Nanobody substitutions against a Streptomyces DUF1508 domain-containing protein

Target sequence: MTVTKDVDGADGGERPDTSGARCRIDVDADGAYSWRVVAQNGRVVAVSARPYGEYGHCRSAFETLCRDHAELAGAVQHTAGGNGWMWLLRDAAGGVVAVSARPYERHSTCRAAWQRFRALLTDMVEVTGSCP

Starting nanobody sequence: QVQLQESGGGLVQAGGSLRLSCAASGSSIILYIMGWYRQAPGKQRELVAHSDLGGGTKYADSVKGRFTISRDNAKNTVYLQMNSLKPEDTAVYYCNAKDYSSGPGIRDYWGQGTQVTVSS

Folding the sequences together gives this model.
Amino acid sequence: MTVTKDVDGADGGERPDTSGARCRIDVDADGAYSWRVVAQNGRVVAVSARPYGEYGHCRSAFETLCRDHAELAGAVQHTAGGNGWMWLLRDAAGGVVAVSARPYERHSTCRAAWQRFRALLTDMVEVTGSCP
Amino acid sequence: QVQLQESGGGLVQAGGSLRLSCAASGSSIILYIMGWYRQAPGKQRELVAHSDLGGGTKYADSVKGRFTISRDNAKNTVYLQMNSLKPEDTAVYYCNAKDYSSGPGIRDYWGQGTQVTVSS
Repeated sequence: MTVTKDVDGADGGERPDTSGARCRIDVDADGAYSWRVVAQNGRVVAVSARPYGEYGHCRSAFETLCRDHAELAGAVQHTAGGNGWMWLLRDAAGGVVAVSARPYERHSTCRAAWQRFRALLTDMVEVTGSCP
Repeated sequence: QVQLQESGGGLVQAGGSLRLSCAASGSSIILYIMGWYRQAPGKQRELVAHSDLGGGTKYADSVKGRFTISRDNAKNTVYLQMNSLKPEDTAVYYCNAKDYSSGPGIRDYWGQGTQVTVSS
């Protein structure tokens, strides 16, 4: 049983063409929260690497990512089993804070995707003032 | 959809060790939070351990230092190494995969379970 909670007040609906990506916070059956970034076209592009025990902690983790993402180390790595790539973002302690929502067939496409994700985070801060 | 099959359960003496395996098919486990849960007779199912998307792990207090969750993404398999087993660890152990990235909400997938019995 899961409960979905949107942090931007949009509940699964289409956004205006000028709004860009949005953050959604969802809860799993264990009561653990995770954030997701959903692109303008409705596709999930990034997810939190770990669950959080409280909504507020999850929201704060995402807001911190938005402010500090330029200081995080990005990496593109092979998926196990051979045929894909995923990106991850690590904090200064080496902990993974965000990952791509899907594998990519090519390294270059995956690298471009994480660069776009960082651009989306920057836009979300500027448009909303802080990640809502 | 991911399908999960546990194996490696059985009867073991207290103080012994057992390794459970969870073989996944239908999808790669790299984009799931993978976990082990257990349910003893008359009790609610409880989290034992999980492995998050970035390689971080979390354990129930009752198993910390004795149990280790690990993944082999090339074999699409998750393991639970159980050491220093106690009669209180007797339960059906379930593998779980949580899908964060598809559709609305977080979806759970469960295996059928494997029995672990620890004798005195």

The site on the target combines strand residues, including D26, D28, S34, R36, V47, M86 and V99, with loop residues such as D30, A49, P51, T79 and A101 to P103. Both chains are numbered sequentially, so nanobody positions follow no antibody scheme. All structures here are models of the complex, and all outcomes are predicted from them rather than measured.

The first mutant is L53I, in CDR2. The leucine lies against target V99 and shares a backbone-to-backbone hydrogen bond with target A49. Predicted affinity decreases, and the mutant has no reliable placement on the target. Isoleucine is just as hydrophobic, so shape is the likely problem: branching next to the backbone may disturb that hydrogen bond.

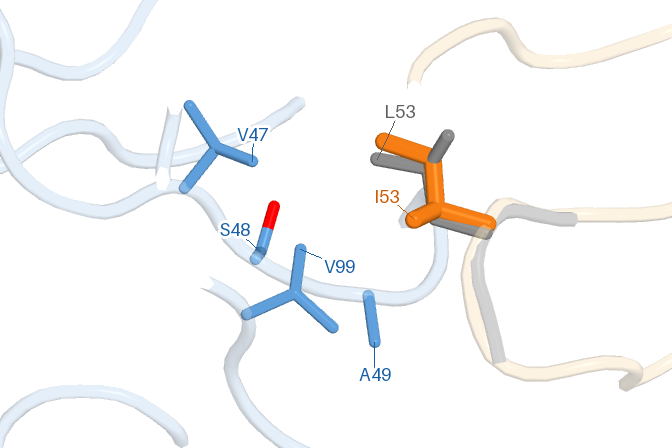
L53I with target V47, S48, A49 and V99; in close-ups the old side chain is gray, the new one orange and the target's residues blue. Throughout, dashed lines are the polar contacts of just the one model drawn; the description keeps to bonds found in a majority of the models.

G54W+G105R replaces two glycines. G54 in CDR2 grazes target A49 and V96, and G105 in CDR3 makes a backbone hydrogen bond to target R36. This is a much poorer predicted binder, with no dependable pose. Tryptophan may crowd CDR2, or the arginine may be repelled by target R36; the pair cannot separate these explanations.

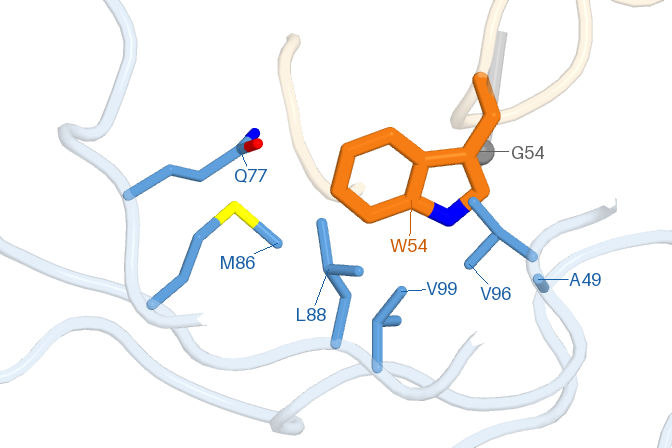
G54W with target A49, M86, V96 and V99.

Y100W changes a CDR3 tyrosine that rests on target S34 and hydrogen-bonds through its backbone to target R36. The modelled interaction gets weaker and the pose becomes uncertain. The wide, rigid indole may fit poorly against this strand.

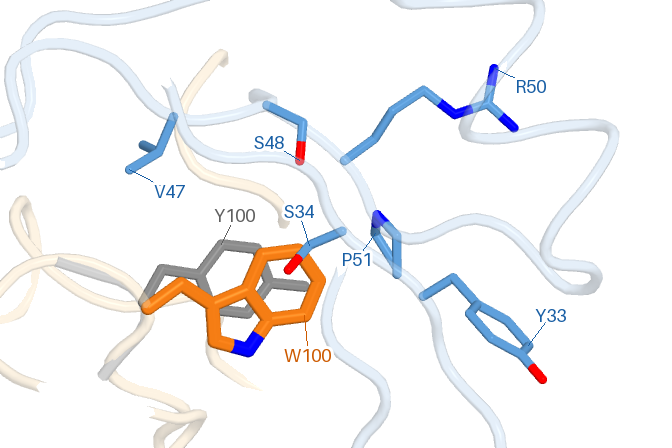
Y100W with target S34, V47, S48 and R50.

In S28I+S101A, the CDR1 serine S28 has no lasting contact, while S101 in CDR3 touches target A101 and hydrogen-bonds to its backbone. Predicted affinity is much higher, and both substitutions enter the running best. The new alanine still meets target A101, without the hydrogen bond, and I28 makes no consistent contact. Elsewhere, binder L31 reaches target M86, binder P104 gains a backbone hydrogen bond to target R36, and binder N73 leaves target A80. A methyl group may suit the nonpolar surroundings of position 101, though neither substitution can be credited alone.

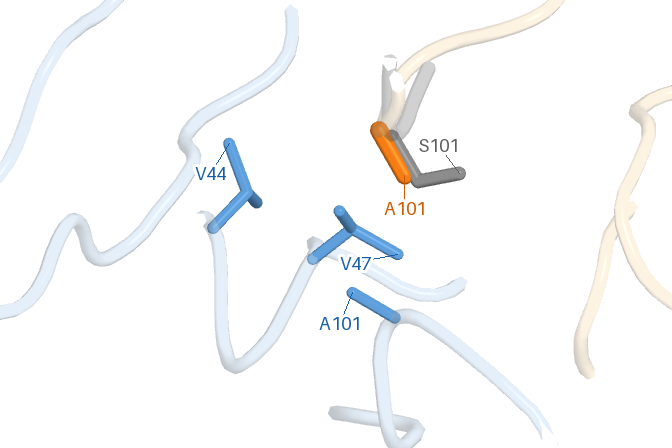
S101A with target V44, V47 and A101.

L53F+I106L alters two hydrophobic contacts: L53 with target A49 and V99, and CDR3 residue I106 with target D26, V27 and D28. Predicted affinity falls sharply, leaving no trustworthy pose. Either change could be responsible, but together with L53I this suggests that position 53 needs the particular shape of leucine.

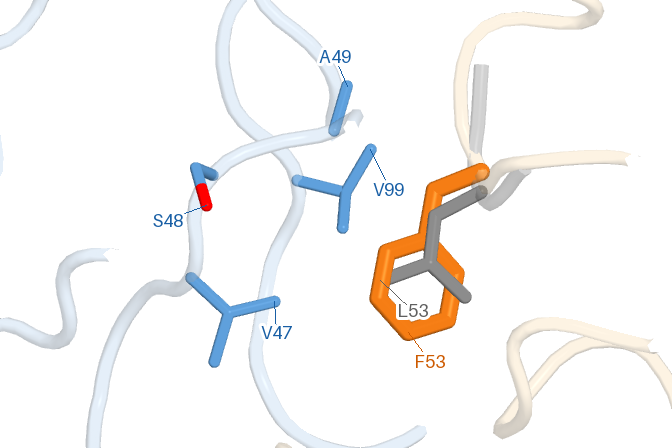
L53F, laid onto the earlier design's pose, with target V47, S48, A49 and V99.

A101I enlarges the binder alanine that sits against target A101. The modelled interaction gets much weaker. The isoleucine keeps that contact and makes a backbone hydrogen bond to target R36, while binder P104 loses its own. There is probably room for only a small side chain here, with a larger one displacing the loop.

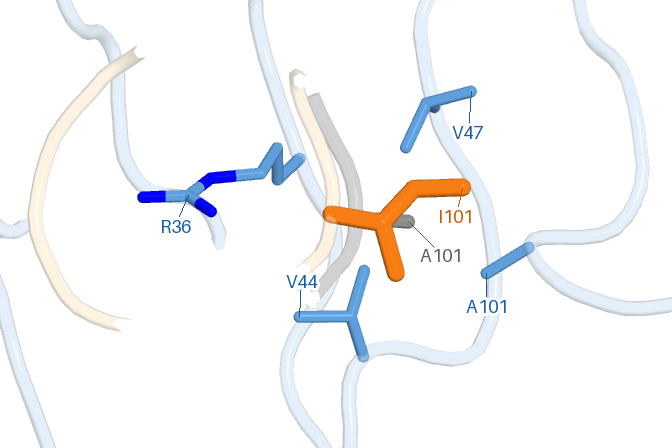
A101I with target R36, V44, V47 and A101.

Next comes K98Y+G105Q, both in CDR3. K98 lies along target D28 and forms a salt bridge with target D30; G105 now only brushes target R36. The mutant is a far poorer predicted binder and does not settle into a clear pose. Removing a positive charge from beside two aspartates is a plausible cause, although the glutamine may contribute.

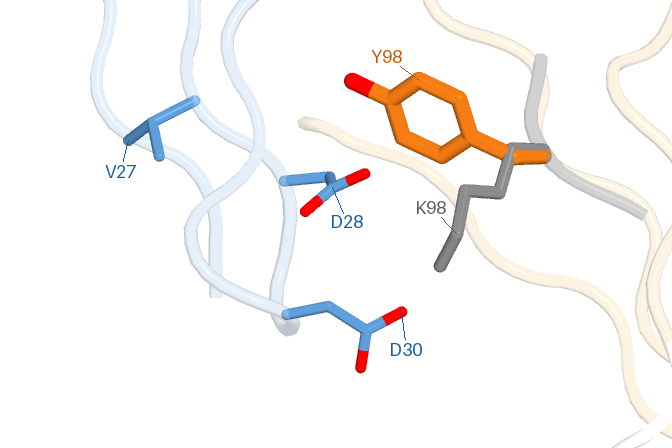
K98Y, laid onto the earlier design's pose, with target V27, D28 and D30.

I33A+G54L shrinks the CDR1 isoleucine that covers target P51 and adds a side chain where G54 skims target A49 and V96. Predicted affinity is much lower, and no convincing complex emerges. The cost could come from lost hydrophobic contact with the proline, from crowding at position 54, or from both.

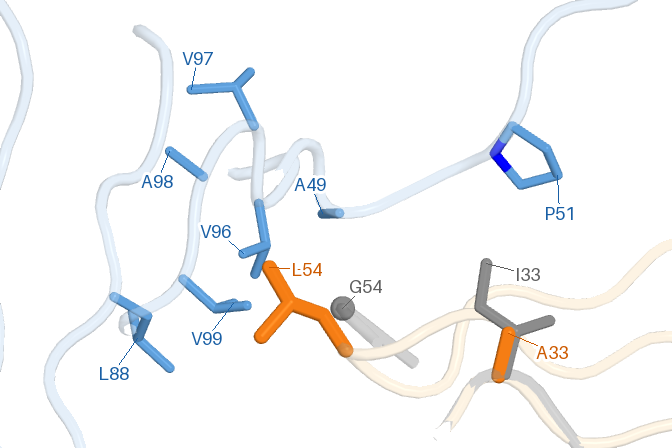
I33A+G54L, laid onto the earlier design's pose, with target A49, P51, V96 and V99.

I30V+P104R changes a CDR1 isoleucine touching target T79 and M86, and the CDR3 proline whose backbone bonds to target R36. Predicted affinity increases, so this becomes the running best. V30 keeps both contacts, and R104 finds no stable partner. Binder S102 gains a backbone hydrogen bond to target R36 as binder G103 loses one, and binder I33 slips off target P51. Removing proline may let CDR3 rearrange, but the contacts do not clearly explain the gain.

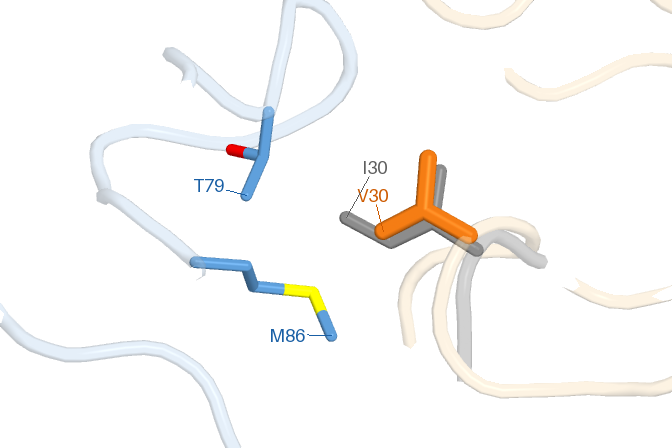
I30V with target T79 and M86.

G105E puts an acid in place of the glycine at the edge of target R36. Predicted affinity is lower. The glutamate stays marginal and forms no salt bridge. The backbone bonding to target R36 moves from binder S102 to G103 and R104, and binder Y100 loses a contact with target V47. Burdening the loop with a long, unpaired charged group may be the cost.

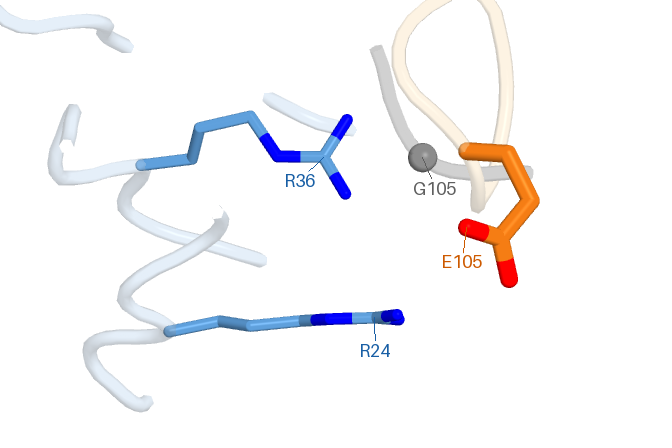
G105E with target R24 and R36.

In L31M+G103W, the CDR1 leucine nestles among target M86, R102 and P103, and the CDR3 glycine makes glancing contact with target R24, R36 and V44. The modelled interaction weakens greatly, with no well-defined pose. Methionine may fill the leucine's place less well, or tryptophan may be too bulky for the loop.

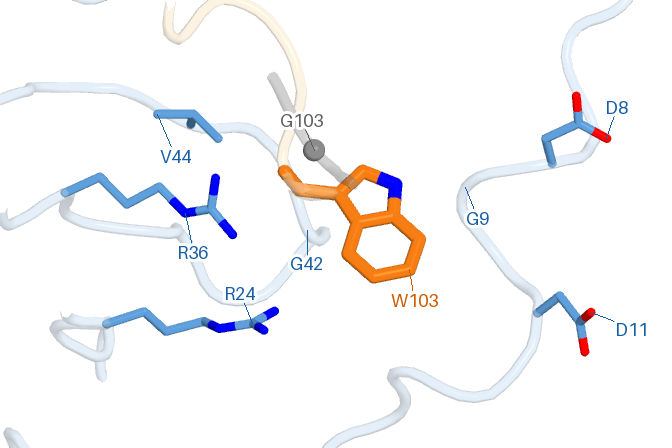
G103W with target R24, R36, G42 and V44.

Y100R replaces the tyrosine, which at this stage touches target S34 and V47, hydrogen-bonds to target D28, and retains its backbone bond to target R36. The mutant is a better predicted binder and takes over as the running best. Arginine gives up the bond to target D28 but keeps the other contacts, adding hydrogen bonds to target S34 and to both the side chain and backbone of target S48. Binder I33 also returns to target P51. A slender, flexible chain ending in several hydrogen-bond donors seems to suit these serines better than either aromatic residue.

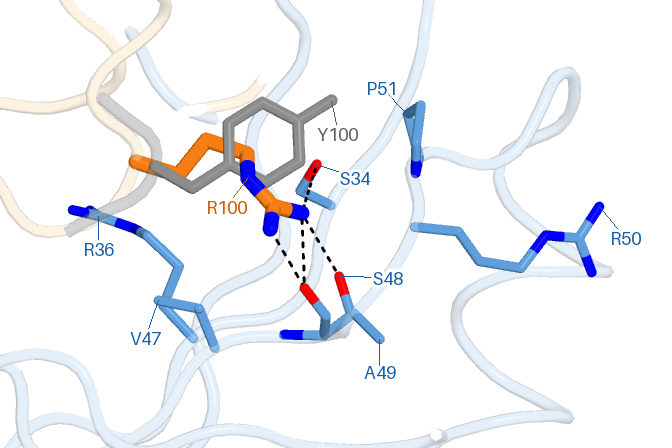
Y100R with target S34, R36, V47 and S48.

H50Y+G105A changes two peripheral residues, H50 in CDR2 near target P51 and G105 near target R36. Predicted affinity is essentially unchanged, and neither substitution is kept. Y50 makes fuller contact with the proline, while A105 remains marginal. The backbone bonds to target R36 shift just as with G105E, so that shift need not be harmful in itself. Both changes may be neutral, or they may cancel.

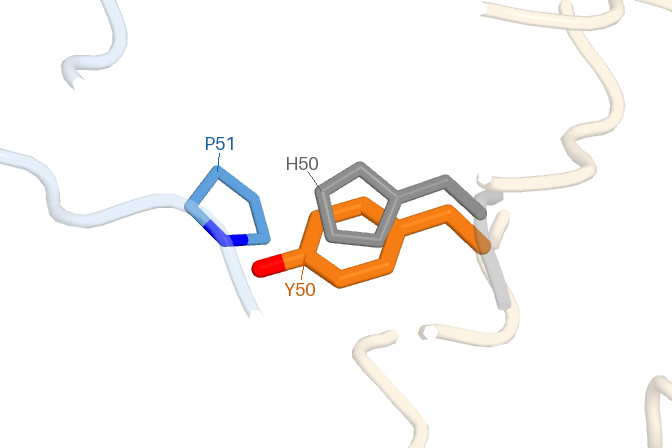
H50Y with target P51.

L31E+K98H alters the leucine against target M86, R102 and P103 and the lysine paired with target D30. Predicted affinity decreases steeply, and the binding pose is unresolved. Glutamate brings charge to a largely nonpolar patch, despite the target arginine there, and the shorter, mostly neutral histidine is unlikely to sustain the salt bridge. Either could account for the loss.

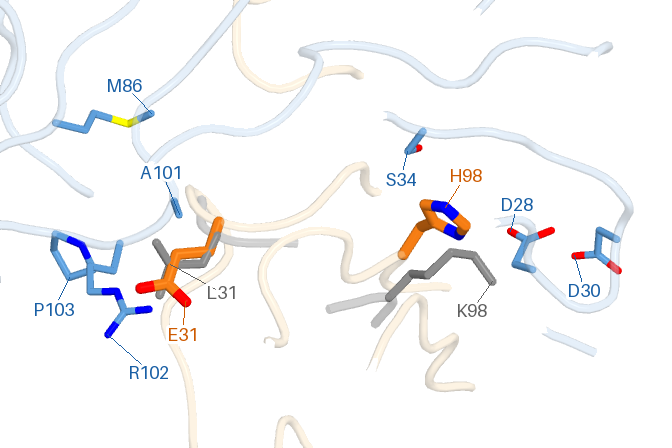
L31E+K98H with target D28, D30, M86, R102 and P103.

G54P+R100I replaces the glycine beside target A49 and V96 and the arginine bonded to target S34 and S48. This is a much poorer predicted binder, again without a credible pose. Isoleucine cannot make the arginine's side-chain hydrogen bonds, and proline may distort the backbone next to binder L53; their separate effects are unknown.

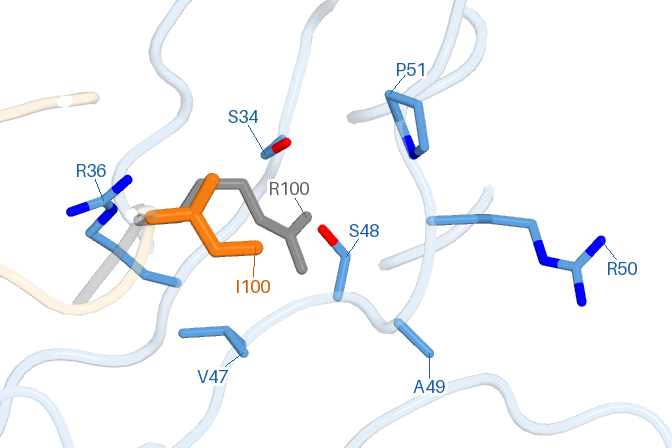
R100I with target S34, R36, V47 and S48.

The overall best design carries S28I+I30V+Y100R+S101A+P104R and is a much better predicted binder than the start. Its interface is modelled with confidence, and binder I28 now touches target T79 and P103.

Final nanobody sequence: QVQLQESGGGLVQAGGSLRLSCAASGSIIVLYIMGWYRQAPGKQRELVAHSDLGGGTKYADSVKGRFTISRDNAKNTVYLQMNSLKPEDTAVYYCNAKDRASGRGIRDYWGQGTQVTVSS

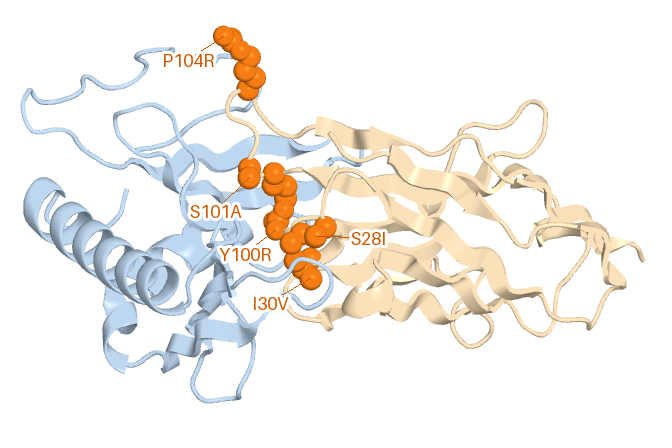
The whole final complex, with the target pale blue, the binder pale orange and side chains that differ from the start as orange spheres.

For this target, the predictions favor aliphatic CDR1 residues: I28, V30 and L31 over the target's T79, M86 and P103 patch, and I33 on target P51. In CDR2 they favor leucine at 53, backbone-paired with target A49. Binder K98 and framework Y37 supply a positive charge and a hydrogen bond for target D30. CDR3 does best with arginine at 100 for target S34 and S48, a small residue at 101, backbone hydrogen bonds to target R36, and I106 along target D26 and D28.

The predictions argue against isoleucine at binder positions 53 and 101, tryptophan at 100 and glutamate at 105. Replacing binder L31, I33, G54, K98, G103 or I106 also looks risky, though that evidence comes only from paired substitutions.